Interviewer: The target is the PTS system glucose-specific transporter subunit IIA from Eubacteriales: MGLFDIFKKSKQEESAKGIVSPTNGELLDISKVPDEVFSTKMMGDGFAIKSTDGVIVSPVDGKIGVVFETKHAIIIESKEGKEILLHLGIDTVNLKGEGFEVFVNVGDEVKAGDKLVKMDLPFIEANAKSSISPVIFTNLESNESIKVTEGPVNAGEAGKVEIVK

The starting binder is a nanobody: QVQLVESGGGLVQAGGSLRLSCAASGSSLNITAMGWYRQAPGKQREVVATSENLGKTYYADSVKGRFTISRDNDKNTVDLQMNNLKPEDTADYYCRAFTESRGSPLLLYWGQGTQVTVSS

Folding the sequences together gives this model.
């Protein structure tokens, strides 16, 4: 019995939700990321999160494609064929893995809401530029964009992020 | 900007071997990882193997024990030794690189691809 079979059996409502909020905290428009490469969409369209507890969950059903050795970024391949970059904080590559606890490995299958990483927010805020974390869709079609409803959210909450055509 | 050039693809009989090579060039090469991906006709692109700066490697289950990834950090190259090739290994193979340094954001690069065809 594979992970695909489990997803088919246990839930059609979960897979119908699309994109869920990846943290407890706040959703922000991508323009609010304090790094112009992200905020001007040079890496792709997306949104940002400001976590209150440092717990980051998968925004989609998919597979873990990359876990960087410095643990500050994760790439997820969604079941719908989207590549999603979770870049945890800004200028956090310099922390060399300190401040991050990763719960997944490359190749793991995940569902929306599964725990991926815990950020040590006080440490990151003291030692890097920001804990604001861009969530970038790197392979959107030219007619696609990301719409985010800014404001407070709970991890796993649906309906606040969508791909629009 | 980083440019990636793949080589070594071609036609090979099942059971045979190929070695793919990818060279990265450009200014300010702060490569944190390199890897190989493949895309068979009608399928989504998938990761085959990755190699990080300190030697951490990943292999897809379908290639473990048959494929070996290696990097030359001085030349900024990543190679994929593919042994005991099977028809299902037929695909376009793409090199990928990840760059990030202090004060610079993560950037993602793809090569143009090299075709591998495994005949029975």
């Amino acid at each position: 019995m594979g992970l695909f079979d489990i997803f088919k059996k246990s839930k059609q409502e979960e897979s119908a939700k699309g994109i869920v909020s990846p943290t407890n905290g706040e959703l922000l428009d991508i323009s609010k990321v304090p790094d112009e490469v992200f905020s001007t969409k040079m890496m792709g369209d997306g949104f940002a999160i400001k976590s209150t507890d440092g717990v980051i969950v998968s925004p989609v059903d998919g597979k873990i494609g990359v876990v960087f050795e410095t643990k500050h970024a994760i790439i997820i391949e969604s079941k719908e064929g989207k590549e999603i970059l979770l870049h945890l904080g800004i200028d956090t590559v310099n922390l060399k893995g300190e401040g991050f606890e990763v719960f997944v490995n490359v190749g793991d299958e995940v569902k929306a809401g599964d725990k991926l990483v815990k950020m040590d927010l006080p440490f990151i805020e003291a030692n890097a530029k920001s804990s604001i974390s861009p969530v970038i869709f790197t392979n959107l079609e030219s007619n696609e964009s990301i719409k985010v409803t800014e404001g407070p959210v709970n991890a796993g909450e649906a309906g606040k992020v969508e791909i629009v055509k | 900007q980083v440019q990636l050039v793949e080589s070594g693809g071609g036609l090979v009989q099942a059971g045979g071997s190929l070695r793919l090579s990818c060279a990265a060039s450009g200014s300010s090469l702060n490569i944190t990882a390199m890897g190989w991906y493949r895309q068979a006709p009608g399928k989504q692109r998938e990761v085959v193997a990755t190699s990080e700066n300190l030697g951490k490697t990943y292999y897809a289950d379908s290639v473990k024990g048959r494929f070996t990834i290696s990097r030359d950090n001085d030349k900024n190259t990543v190679d994929l030794q593919m042994n005991n090739l099977k028809p299902e290994d037929t695909a376009d193979y793409y090199c990928r690189a990840f760059t990030e340094s202090r004060g610079s954001p993560l950037l993602l690069y793809w090569g143009q691809g090299t075709q591998v065809t495994v005949s029975s």

With each chain numbered sequentially, how does it sit?

Designer: Mostly on CDR3. The binder's Phe98 and Leu106 cover a hydrophobic patch around the target's Phe68, its Arg96 forms a salt bridge with the target's Glu83, and its Glu100 hydrogen-bonds to the target's His72 and His87. CDR2 reaches the target's Glu69 and Val106. All structures and binding changes here are computed, not measured.

Interviewer: What happens with T32P and Y58F?

Designer: The design ranks far worse, with no reliable pose. The binder's Thr32 had grazed the target's Phe68, and its Tyr58 rested on the target's Val106. Proline may distort CDR1, but the mutations aren't tested separately.

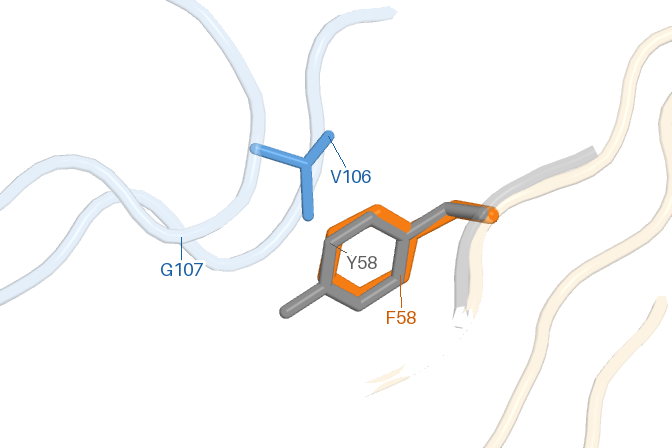
Y58F near the target's Val106 and Gly107, with the old side chain gray, the new one orange and target residues blue. Only one of the repeated predictions is pictured each time, with dashes for its possible hydrogen bonds; the text goes by what most predictions agree on, which may be fewer bonds.

Interviewer: And Y58F with A33V?

Designer: Computed binding goes up, making this the current lead. Where alanine made no steady contact, Val33 meets the target's Val66 and Phe68. Phe58 spreads from the target's Val106 onto Lys63, Ile64, Gly65 and Glu77. The pose shifts: framework Tyr37 hydrogen-bonds to the target's Glu83, and the binder's Glu52 leaves the like-charged target Glu69. Fuller nonpolar packing plausibly helps. Y58F appears in both designs, so its partner evidently matters.

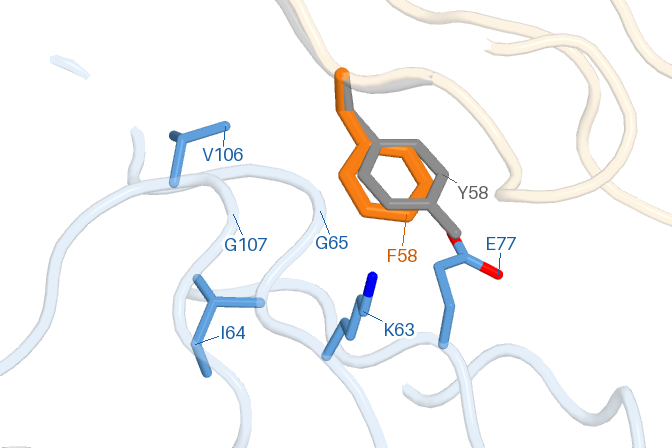
Y58F with the target's Lys63, Ile64, Gly65, Glu77 and Val106.

Interviewer: Building on that, V33T and R96K?

Designer: That is expected to be a much weaker binder, and its placement is uncertain. Threonine puts a hydroxyl where valine met nonpolar side chains. Lysine keeps the charge but may not reproduce arginine's reach and geometry toward the target's Glu83.

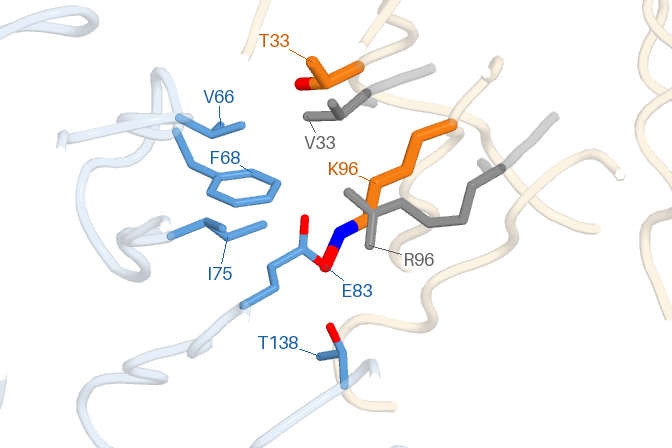
R96K and V33T with the target's Val66, Phe68 and Glu83.

Interviewer: What about R96H with L107N?

Designer: It ranks far worse, without a dependable pose. Short, mostly neutral histidine is a poor candidate for the salt bridge, and polar asparagine replaces a leucine that lay against the target's Val37.

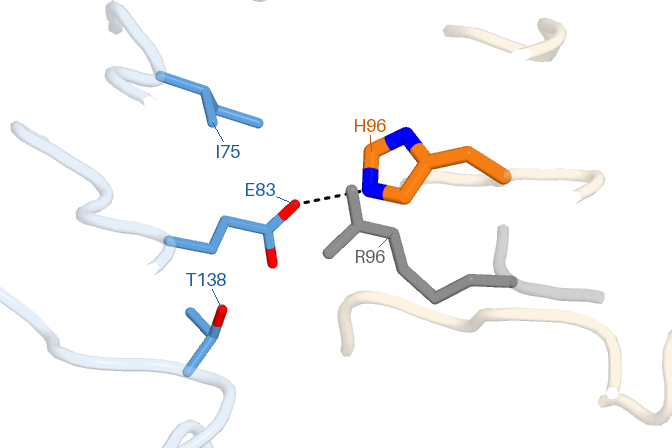
R96H with the target's Ile75, Glu83 and Thr138.

Interviewer: R96W and R102N?

Designer: Computed binding drops sharply, and no clear pose emerges. The binder's Arg102 only brushed the target's Asn94, so I suspect the tryptophan, which offers the target's Glu83 bulk but no charge.

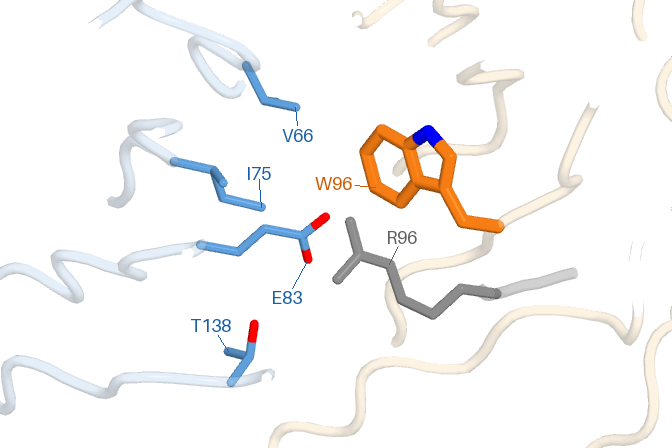
R96W with the target's Val66, Ile75, Glu83 and Thr138.

Interviewer: How do L54W and F58L fare in CDR2?

Designer: They are predicted to destabilize the complex greatly, leaving the pose unresolved. Tryptophan enlarges a side chain beside the target's Glu69, while leucine removes the flat ring lying over the target's strand at Lys63 to Gly65. Either could be responsible.

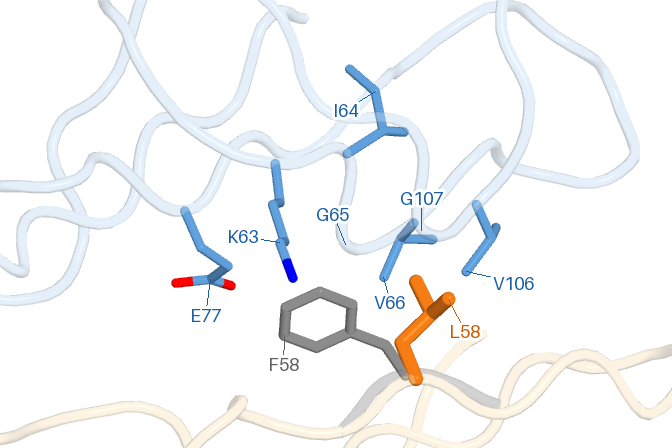
F58L with the target's Lys63, Ile64, Gly65, Glu77 and Val106.

Interviewer: And F58G with L108Y?

Designer: This design ranks worse. Gly58 keeps only a faint touch on the target's Val106, and the binder's Tyr37 loses the target's Glu83. Tyr108 retains leucine's packing on the target's Met43 and Thr138 and adds a hydrogen bond to the Met43 backbone, apparently too little to compensate.

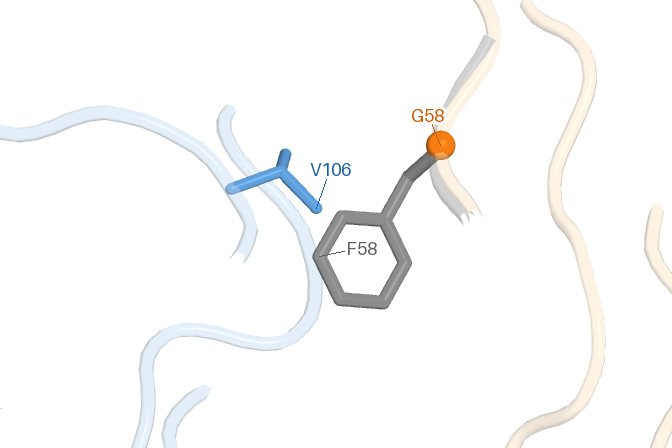
F58G with the target's Val106.

Interviewer: What do T50W and R96E do?

Designer: The design is predicted to bind far more weakly and has no trustworthy pose. Glutamate sets a negative charge opposite the target's Glu83, which should repel. Tryptophan may also crowd the target's Gly65 and Val66, which threonine just skimmed.

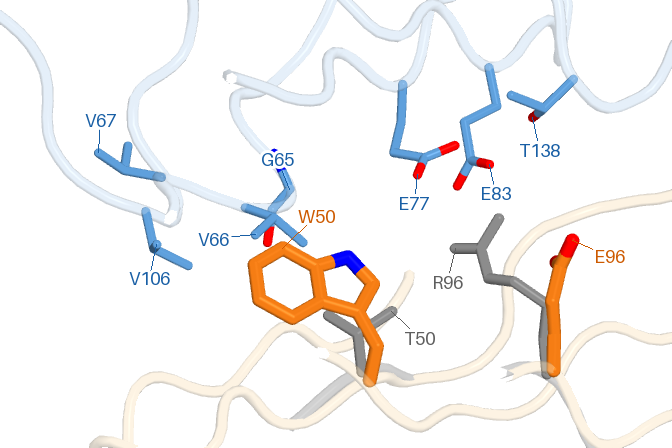
T50W and R96E with the target's Gly65, Val66 and Glu83.

Interviewer: F58L with G103V?

Designer: Computed binding falls steeply, with no settled pose. The ring goes again. The binder's Gly103 had little contact with the target's Asp91 and Asn94, but valine could restrict the bend of CDR3.

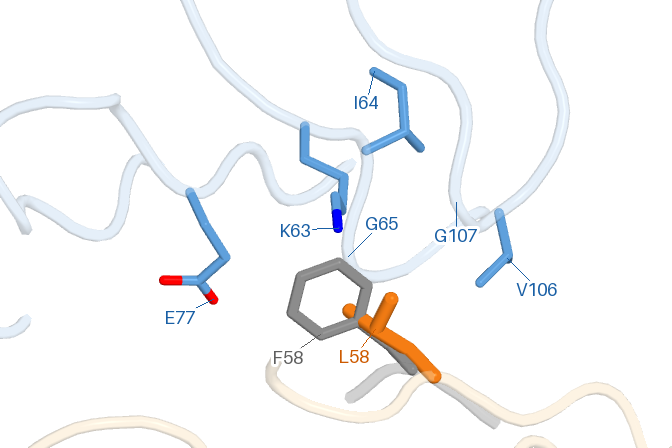
F58L with the target's Lys63, Gly65, Glu77 and Val106.

Interviewer: T32I and L54Q?

Designer: They rank far worse. Ile32 still lies on the target's Phe68, and Gln54 on its Glu69. The binder's Glu52 moves back near that glutamate, and framework Gln44 loses hydrogen bonds to the target's Glu80 and Lys82, though other contacts form. These changes don't readily explain so large a drop.

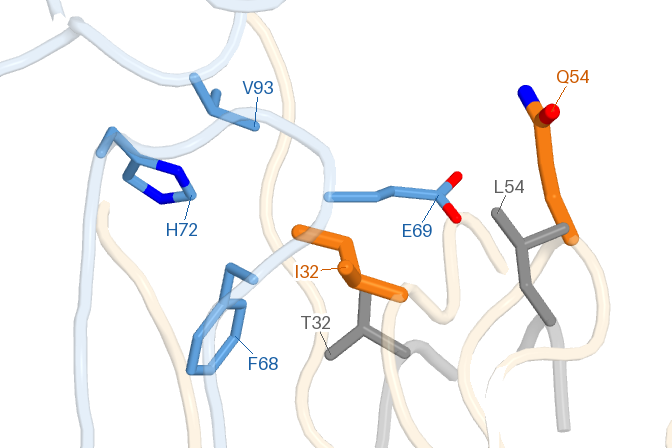
T32I and L54Q with the target's Phe68 and Glu69.

Interviewer: What about F98L and L106I in CDR3?

Designer: A much weaker binder is expected, with its position in doubt. Both original residues touched the target's Met43 and Phe68, with Phe98 also reaching its Ile75, and Leu106 its Leu85 and His87. Shrinking one while rebranching the other may spoil their joint fit.

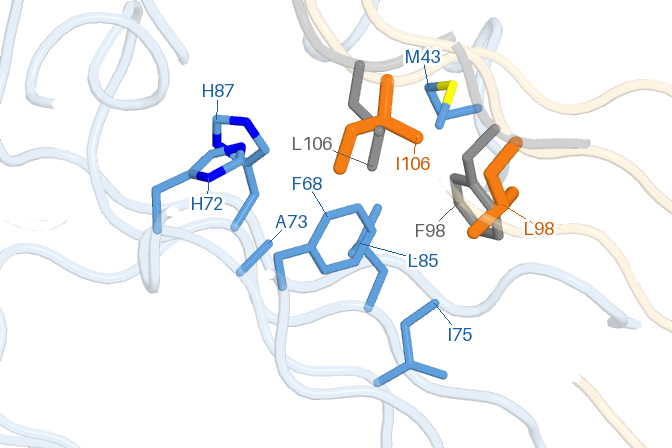
L106I and F98L with the target's Met43, Phe68, Ile75, Leu85 and His87.

Interviewer: R96T with S104N?

Designer: That ranks far worse and yields no firm pose. The binder's Ser104 hardly met the target's Val93, so the likelier cause is that short, neutral threonine cannot replace the salt bridge.

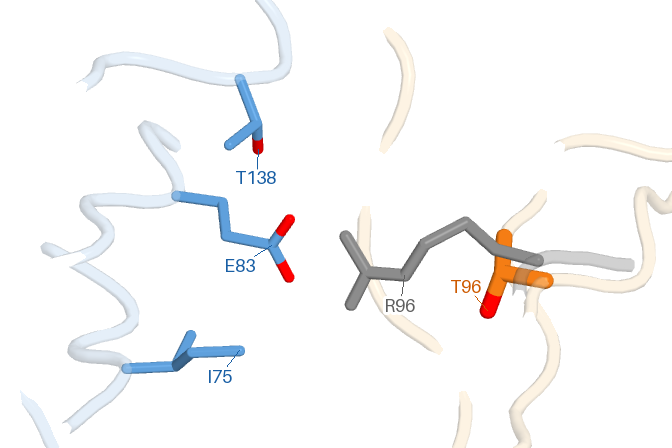
R96T with the target's Ile75, Glu83 and Thr138.

Interviewer: And L54F with S104I?

Designer: The pair is predicted to destabilize the complex severely, and the pose is undetermined. Both add hydrophobic bulk, one beside the target's charged Glu69, the other where serine grazed its Val93. Crowding is possible, but no contacts confirm it.

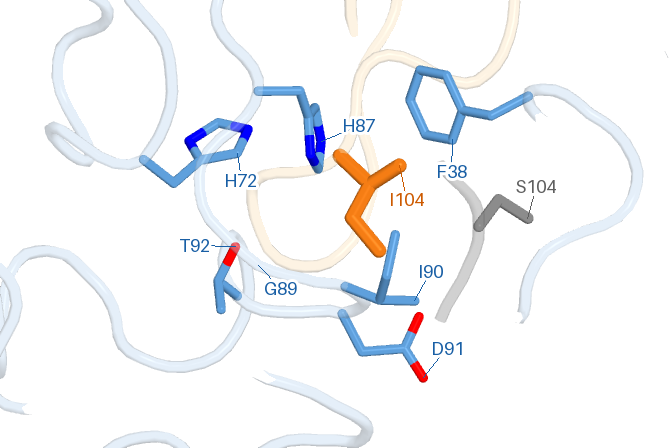
S104I with the target's Phe38, His72, His87 and Asp91.

Interviewer: F58L and L107T?

Designer: Computed binding goes far down. Of phenylalanine's partners on the target, Leu58 keeps only Val106. Thr107 gives up the target's Val37 and scarcely reaches its Met43. Lost packing at both sites seems to outweigh gains elsewhere in CDR3.

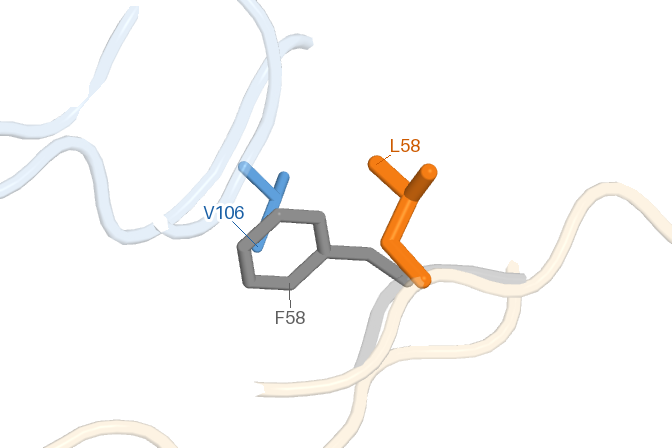
F58L with the target's Val106.

Interviewer: How about R96K with L106R?

Designer: It is predicted to bind much more weakly, with no credible pose. Besides altering the salt bridge, it puts a charge where leucine nestled among the target's Met43, Phe68 and Leu85, a costly place to bury one.

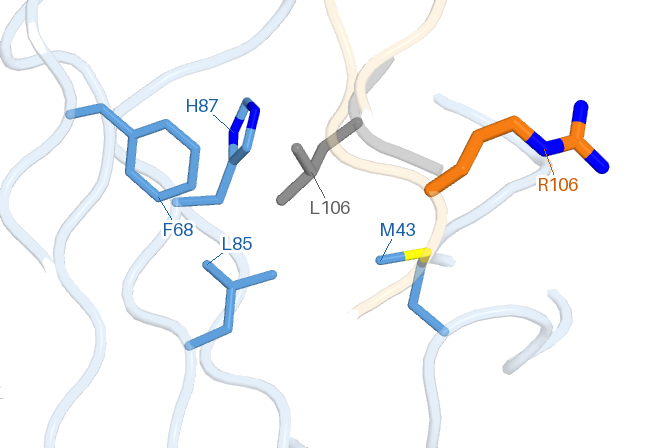
L106R with the target's Met43, Phe68, Leu85 and His87.

Interviewer: R102Y and L108M?

Designer: This design ranks far better and becomes the current lead. Tyr102 rests against the target's Asn94, which arginine only brushed, and hydrogen-bonds to it through its own backbone. Met108 keeps leucine's target partners, Met43 and Thr138. The binder's Thr50 also gains a hydrogen bond to the target's Gly65 backbone. A broad ring and a flexible methionine may seat CDR3 better, but I can't divide the credit.

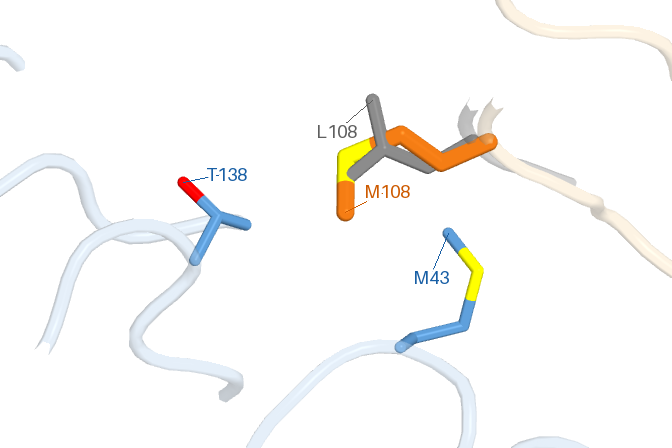
L108M with the target's Met43 and Thr138.

Interviewer: From there, L54N and F98L?

Designer: The design is predicted to bind more tightly, so both mutations join the current lead. The contacts hardly explain it. Asn54 eases away from the target's Glu69, Leu98 only grazes its Phe68 and Ile75, and those new hydrogen bonds from the binder's Thr50 and Tyr102 disappear. In return, the binder's Gln44 bonds to the target's Glu80 backbone, and its Glu52 meets the target's Val66. So F98L can be tolerated, which casts suspicion on its earlier partner, L106I, although the background has changed too.

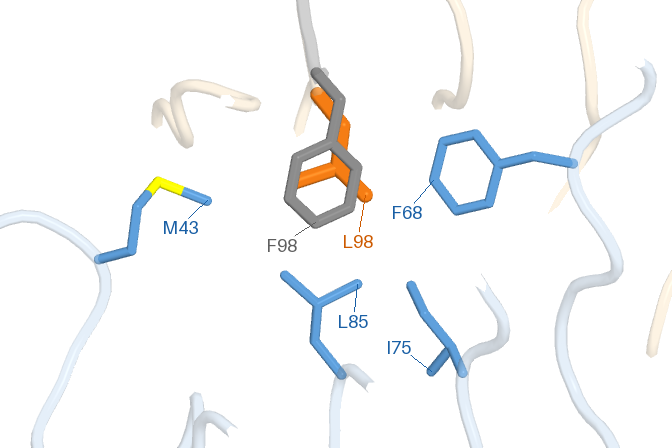
F98L with the target's Met43, Phe68, Ile75 and Leu85.

Interviewer: Which design is best overall?

Designer: That one, carrying A33V, L54N, Y58F, F98L, R102Y and L108M. It ranks far better than the start, with a confidently predicted interface: QVQLVESGGGLVQAGGSLRLSCAASGSSLNITVMGWYRQAPGKQREVVATSENNGKTFYADSVKGRFTISRDNDKNTVDLQMNNLKPEDTADYYCRALTESYGSPLLMYWGQGTQVTVSS

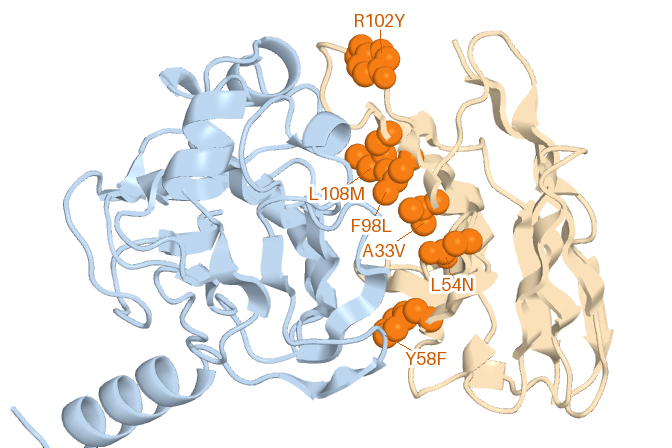
The whole final complex, target pale blue and binder pale orange, with side chains that differ from the start as orange spheres.

Interviewer: What does this target want from a binder?

Designer: The predictions favor nonpolar packing bordered by well-placed polar partners. On the binder, that means valine at 33 for the target's Val66 and Phe68, phenylalanine at 58 over its strand at Lys63 to Gly65, leucines at 106 and 107 for its hydrophobic patch, and methionine at 108 against its Met43. Tyrosine at 102 suits the target's Asn94.

They also favor keeping the binder's Arg96 opposite the target's Glu83, since every design replacing it ranks far worse. In the final model, the binder's Tyr37 shares that glutamate, its Asp61 pairs with the target's Lys63, and its Glu100 bonds to the target's His72.

The predictions discourage losing the ring at 58, polar residues at 33, 106 or 107, and large aromatics at 54. Because mutations always come in pairs, each single-position preference remains an inference.